A binder for this site on a phage tail assembly protein from Eubacteriales has to suit a chemically mixed surface. Hydrophobic side chains from helices, strands and loops lie among charged residues and exposed backbone, so covering the greasy parts also means finding partners for the polar groups beside them.

Target sequence: MEKEKKVMESVETDIKQEWLKIKLKTPVEYQGIQVESLDMSGMETLTGRDLNAIYDLYANMGGSGIIMQEATLLFAQLIASKVTGFPLELFYAMKAGDSVKLKNRVYRFFFLEG

The binder is a nanobody, and its starting sequence is: QVQLQESGGGLVQPGGSLRLSCAASGFIFSDYAMSWVRQAPEKGLEWVSTINAFGGNTYYKDSVKGRFTVSRDNAKNTLYLQMNSLKPEDAAQYYCARNPFYSSSFFGLDSDLRGQGTQVTVSS

Predicted starting complex, target first:
């Protein structure tokens, strides 16, 4: 009984950790470091102050004019940079499919994941 | 005024341990990823470790992985490097460096702010 309950809790924890960990279809090499996945678990620690700073950077980096498309991807890349510590240039080098995956995962976190 | 101050260096024997500290002042420490870099005699500046702004994501140069642990205490505006199993090749001047999270300075080599450093000497 105790062992079976502990196994169930471990599996549920692994599932949560897994969806916050984004595996790249095409790994990115950044200055000798091979990046195969992005650990986005730090999104759970973001504050409103962090978001205000990201929003300011977003506006300053060209978040005007074409809001829906560029804004969503750029916003997700700024979140990822804040959370992972990787430079923005790493995310710019990601393949388009992986970039859309990142954008959708960040969107899910802020709008769908309660 | 914006400042980083390293401390905790010293002389240790091979296999020994040291804990470096980096005190930050004059800016909001929790806004920044931070790096440790080092410079050995007759060598250029070398990346050692990076930690994200929240302390949850850490990265290490391969030769120090498993021996060094980077951490931070944002309430105390302090970055740490715990160095275990020290080797002669770890002897260097160690610096902490500030990396904005949106910057291309992940390794801290092009950082806009570094301290004066603290010396680590490893000899028998």

All structures and binding effects described here are computed predictions, and none has been measured. Residues are numbered sequentially along each chain, without an antibody scheme. Each step mutates the working design, the best so far, and is compared with it.

The first step, Y102W in CDR3, is predicted to be tolerated, with no real change in rank. Tryptophan rests against the target's Leu57 just as tyrosine does, so the larger ring seems to add nothing. The starting sequence remains the working design.

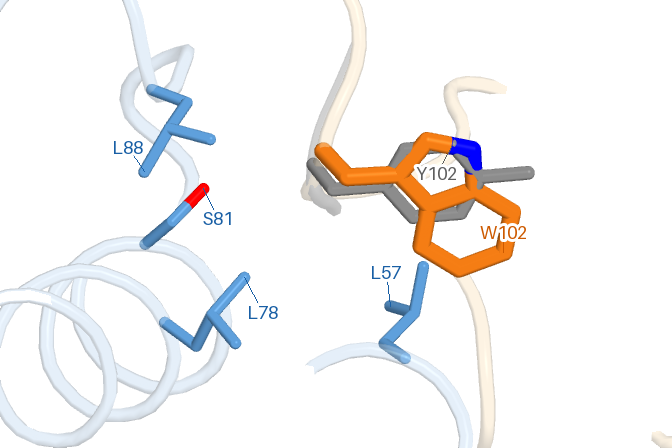
Y102W near target Leu57, Leu78, Ser81 and Leu88, with the old side chain gray, the new one orange and target residues blue. Only one of the repeated predictions is pictured each time, with dashes for its possible hydrogen bonds; the description keeps to bonds found in a majority of the models.

N57W with Y59S, both in CDR2, ranks far lower. The binder's Asn57 hydrogen-bonds to the backbone of target Asp39, while its Tyr59 bonds to the backbone of target Thr84 and lies against Thr84 and Phe86. The variant cannot be placed reliably on the target and is dropped. Losing those bonds is a plausible cause, though either mutation could be responsible.

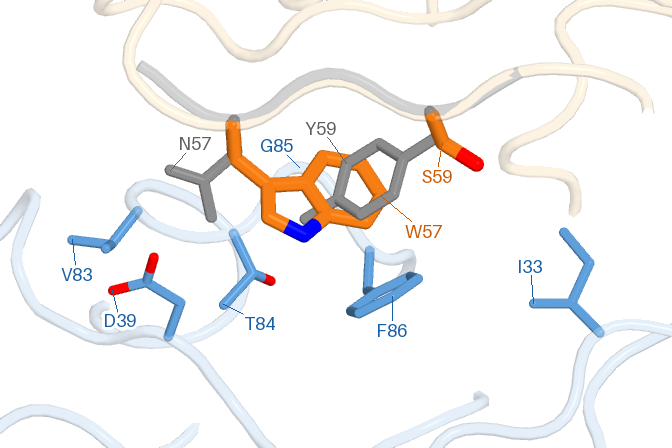
N57W and Y59S laid onto the earlier design's pose, near target Asp39, Thr84 and Phe86.

Pairing F54R in CDR2 with F101T in CDR3 is computed to be strongly unfavorable. In the working design, Phe54 touches target Leu46, Asp50 and Lys82, and Phe101 touches target Leu57, Ser81 and Lys82. Exchanging both rings for polar side chains probably gives up much hydrophobic burial. No dependable binding mode emerges, and both phenylalanines stay.

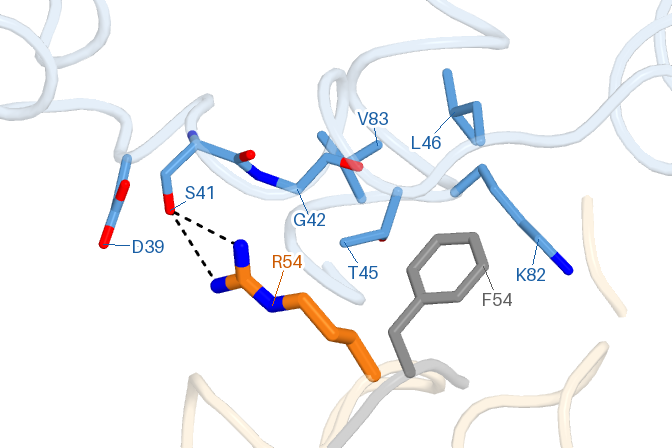
F54R among target residues including Thr45, Leu46, Lys82 and Val83.

Y102A is predicted to be advantageous and enters the working design. Position 102 gives up target Leu57, and the alanine instead meets target Leu88 and makes a backbone hydrogen bond to Ser81. The binder's Phe101 loses its own bond to Ser81 but reaches target Ala53. Since tyrosine and tryptophan perform alike, a small side chain may let the loop settle in a way that neither ring allows.

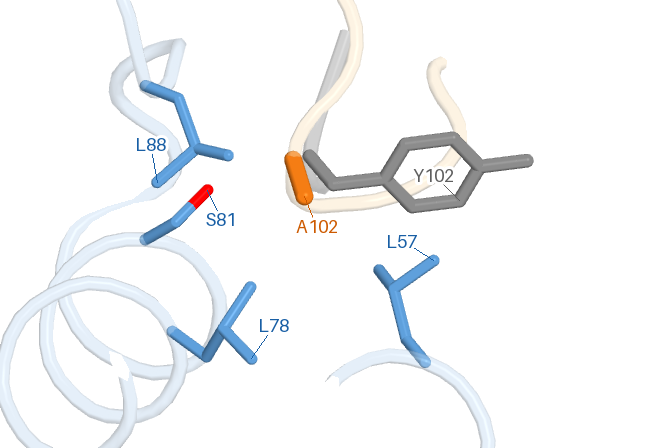
Y102A with target Leu57, Leu78, Ser81 and Leu88.

The next step combines I28L in CDR1 with F106L in CDR3 and ranks far lower. Leu28 keeps the isoleucine's contact with target Arg49. Leu106 touches only target Gln31, whereas the phenylalanine covers Ile33, Gly85, Phe86 and Pro87. The binder's Phe107 takes over part of that patch, but its Ala102 loses target Ser81 and Leu88. The cost cannot be assigned to either mutation, and the pair is discarded.

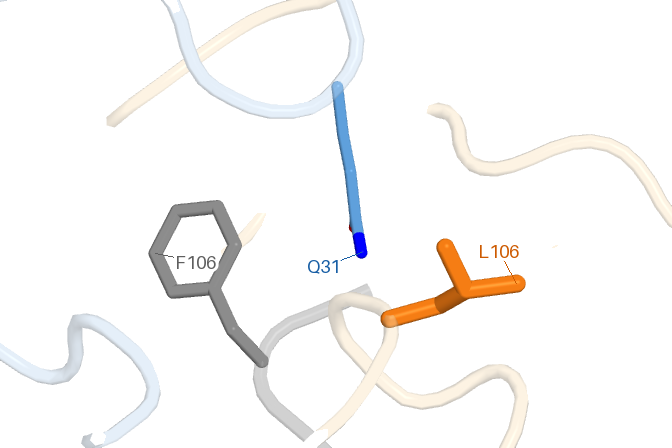
F106L beside target Gln31, with the old binder laid onto the new pose.

S104G with S105T in CDR3 leaves the rank about where it is. Ser104 only grazes target Pro87 and Glu89, and glycine grazes Pro87. Neither serine nor threonine at 105 holds a lasting contact, which fits the neutral result. The working design is unchanged.

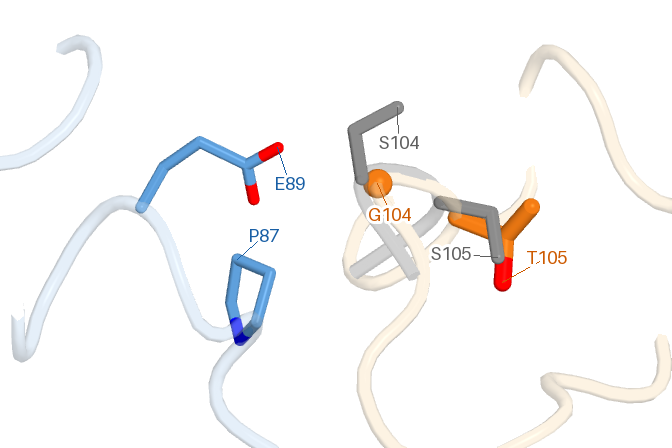
S104G and S105T near target Pro87 and Glu89.

Together, I28L and S105T are computed to be unfavorable and are not kept. Position 28 still meets target Arg49, and Thr105 gains backbone hydrogen bonds to target Tyr30 and Gln31. However, the binder's Ala102 again parts from target Ser81 and Leu88. That loss accompanies both variants containing I28L, which casts suspicion on it without isolating it.

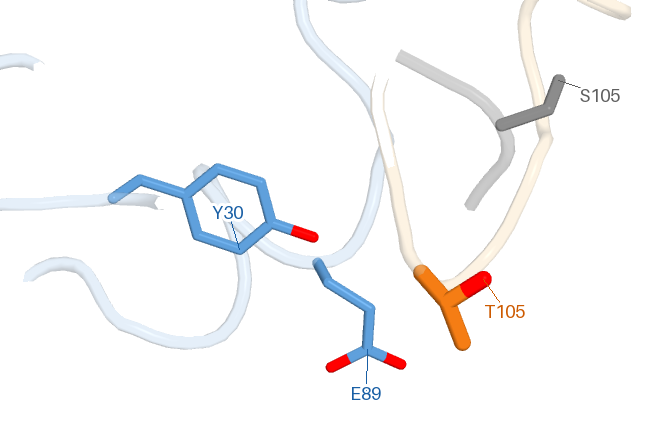
S105T near target Tyr30 and Glu89, with the old binder laid onto the new pose.

F54I with S103G ranks lower, so the working design stands. Phe54, at this point against target Val83, gives way to an isoleucine against Gly42. Position 103 is marginal either way, brushing target Pro87 and Leu88 as serine and Glu89 as glycine. Binder Asp31 gains a salt bridge to target Lys82, while Ala102 loses its bond to target Ser81. The missing ring or a looser CDR3 could explain the drop.

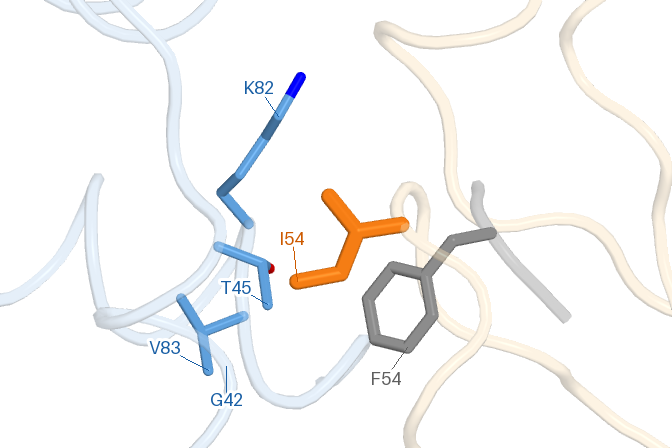
F54I with target Gly42, Thr45, Lys82 and Val83.

N99E with F106L, both in CDR3, ranks higher, and both mutations are carried forward. Leu106 leaves the target patch around Phe86 for Gln31, and it and binder Ser105 make backbone hydrogen bonds to target Tyr30. The binder's Tyr59 also gains target Ile33, although Ala102 loses its bond to target Ser81. Position 99 has no stable contact before or after, so contacts do not explain any part it plays. Evidently F106L fares very differently beside N99E than beside I28L.

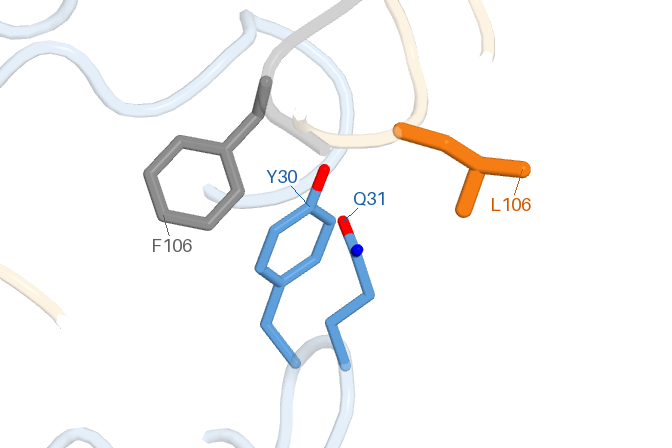
F106L near target Tyr30 and Gln31, with the old binder laid onto the new pose.

The CDR2 pair F54N and Y59T is predicted to be severely damaging. It removes the ring that rests on target Val83 and the tyrosine that spans target Ile33, Thr84 and Phe86. Threonine has a hydroxyl too, but is probably too short to reach the Thr84 backbone. The variant has no trustworthy placement and is set aside.

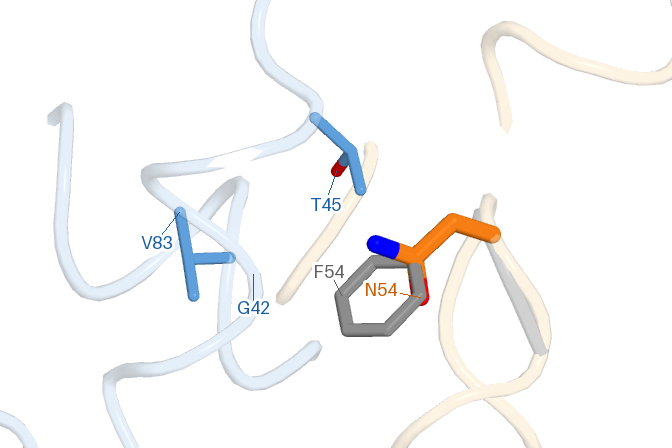
F54N laid onto the earlier design's pose, near target Gly42, Thr45 and Val83.

On its own, S105T is computed to be neutral and is not adopted. Both residues make a backbone hydrogen bond to target Tyr30 and touch Glu89, so the added methyl group appears to have little to do.

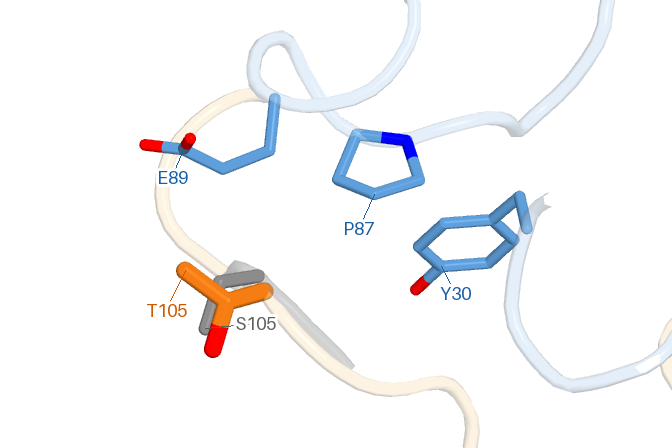
S105T with target Tyr30, Pro87 and Glu89.

With Y32K in CDR1 and F101Q in CDR3, the design ranks far lower, and neither is retained. Position 32 has no persistent target contact in either form. Phe101, by contrast, sits among target Ile54, Leu57, Leu78, Ser81 and Lys82, of which glutamine keeps only Leu57. A polar amide in this largely hydrophobic recess is the likelier cause, though an indirect effect of Y32K is possible.

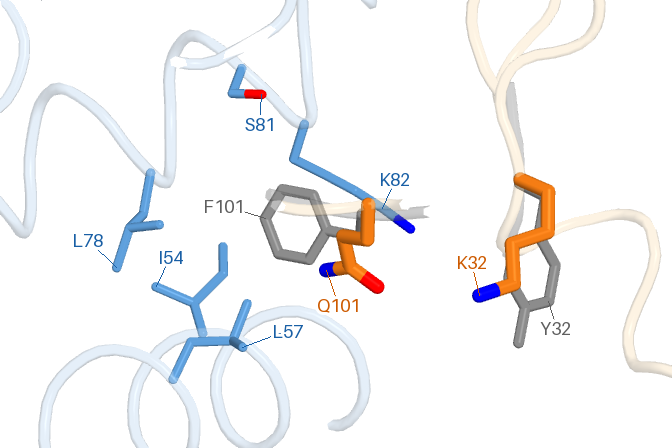
F101Q and Y32K with target Ile54, Leu57, Leu78, Ser81 and Lys82.

S104G with S105T, applied to the current working design, is computed to be favorable, and both are kept. Locally little changes: position 104 still skims target Pro87, and Thr105 retains target Tyr30 and Glu89. The gains lie farther off, where binder Ile28 touches target Arg49, binder Asp31 forms a salt bridge with that arginine, and framework Trp47 reaches target Gln31. Because S105T alone is neutral here, the glycine seems to make the difference, perhaps through backbone freedom. The same pair is neutral before N99E and F106L, so its benefit depends on the surrounding loop.

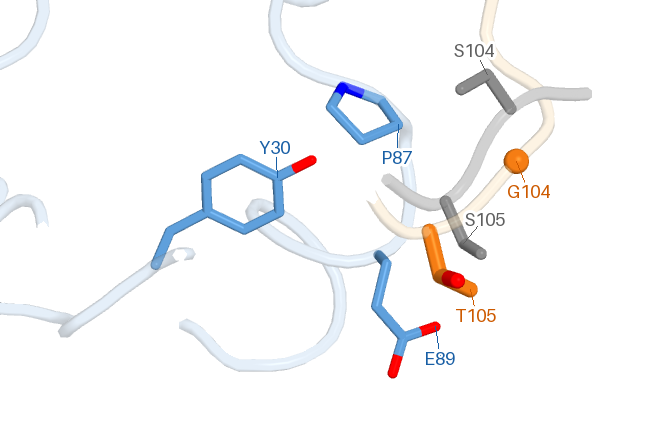
S105T and S104G near target Tyr30, Pro87 and Glu89.

Y59S alone is predicted to be highly damaging and is rejected, with no reliable binding mode found. This step isolates Tyr59. Serine presumably can neither cover target Ile33 and Phe86 nor carry its hydroxyl as far as the Thr84 backbone. Loss of the tyrosine could also account for the earlier pairs containing Y59S or Y59T.

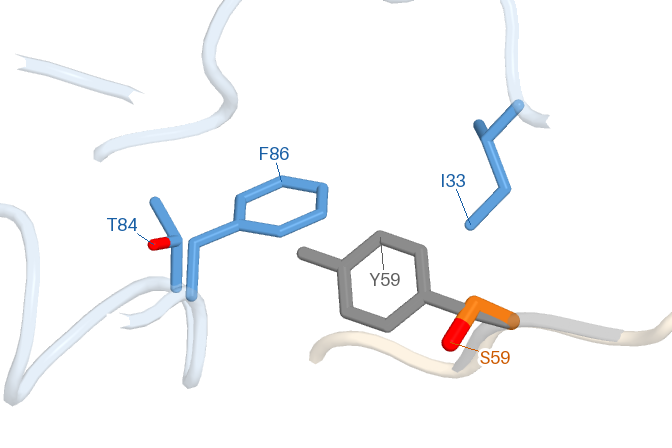
Y59S laid onto the earlier design's pose, near target Ile33, Thr84 and Phe86.

Introducing S30W in CDR1 and N57F in CDR2 gives a variant that ranks far lower and is dropped. Ser30 scarcely reaches target Arg49, whereas Asn57 makes a hydrogen bond to the target's Asp39 backbone that a phenylalanine side chain cannot form. That loss or the added bulk may be responsible, but the variant's position is too uncertain to tell.

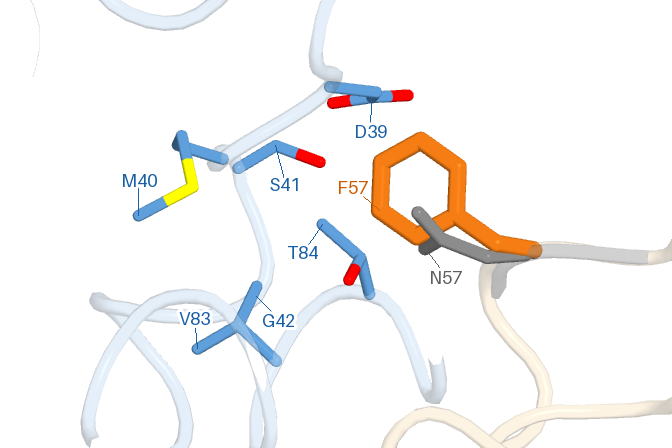
N57F laid onto the earlier design's pose, near target residues including Asp39, Val83 and Thr84.

G104D with T105R is computed to be very unfavorable, and the working design stays. Asp104, like glycine, only skirts target Pro87 and Glu89. Arg105 keeps the backbone bond to target Tyr30 but loses Glu89 despite their opposite charges. The backbone pairing with target Leu88 shifts from binder Ala102 to Ser103, and Trp47 loses target Gln31, suggesting that the larger, charged residues unsettle the loop.

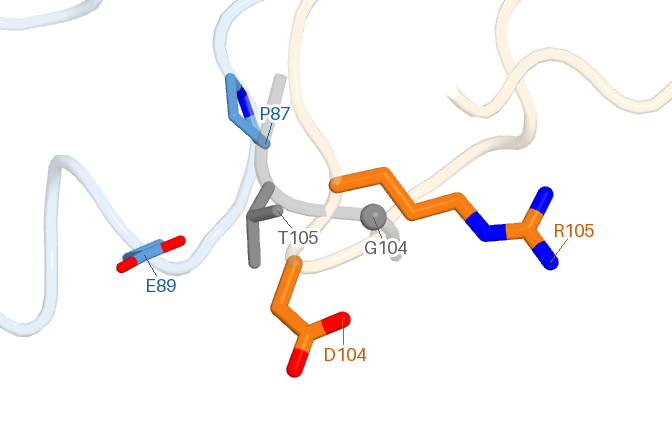
T105R and G104D beside target Pro87 and Glu89.

F54L with F101D ranks far lower and is not taken up. Phe54 now lies against target Thr45, Leu46 and Lys82, and Phe101 fills the recess lined by target Ile54, Leu57 and Leu78. Burying a carboxylate there should be costly, although the variant has no credible placement and the leucine's share is unknown.

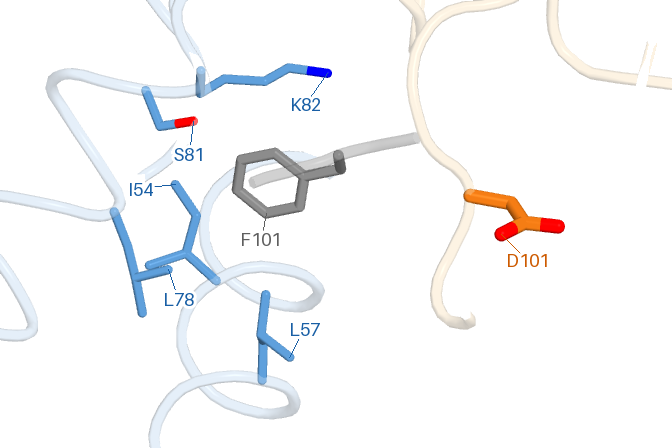
F101D laid onto the earlier design's pose, among target Ile54, Leu57, Leu78, Ser81 and Lys82.

The best design overall carries N99E, Y102A, S104G, S105T and F106L. It ranks far higher than the start, and its interface is predicted with confidence.

Final sequence: QVQLQESGGGLVQPGGSLRLSCAASGFIFSDYAMSWVRQAPEKGLEWVSTINAFGGNTYYKDSVKGRFTVSRDNAKNTLYLQMNSLKPEDAAQYYCAREPFASGTLFGLDSDLRGQGTQVTVSS

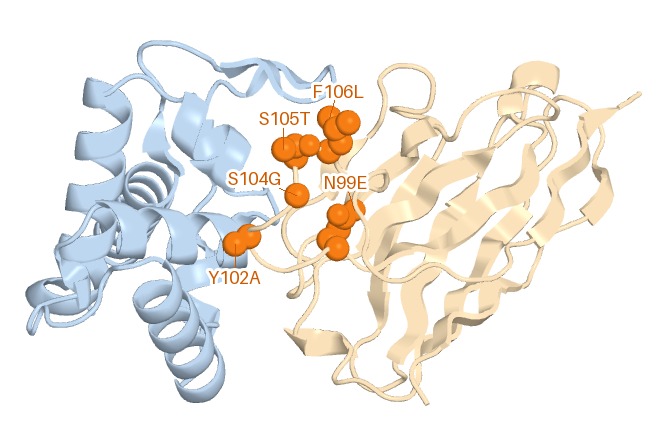
The whole final complex, with the target pale blue, the binder pale orange and side chains that differ from the start as orange spheres.

Against this target, the predictions favor aromatic anchors supported by hydrogen bonds to the target's backbone. The clearest case is binder Tyr59, whose ring covers target Ile33 and Phe86 while it bonds to Thr84. Phenylalanine is favored at 101, in the recess of target Ile54, Leu57 and Leu78, and at 54, beside target Leu46 and Lys82, though that evidence comes from paired mutations. Around them, the modelled interface uses binder Asn52 and Asn57 to bond to the backbone of target Val83 and Asp39, binder Ile28 and Asp31 to engage target Arg49, and binder Phe107 to cover target Tyr30, Phe86 and Pro87.

Within CDR3, the predictions prefer small residues, with alanine at 102 against target Leu88 and glycine at 104 in the company of Glu99, Thr105 and Leu106. They disfavor shortening Tyr59, and they also count against combinations that put polar residues at 101, remove the ring at 54, or place bulky aromatics at 57, leucine at 28 or charged side chains at 104 and 105.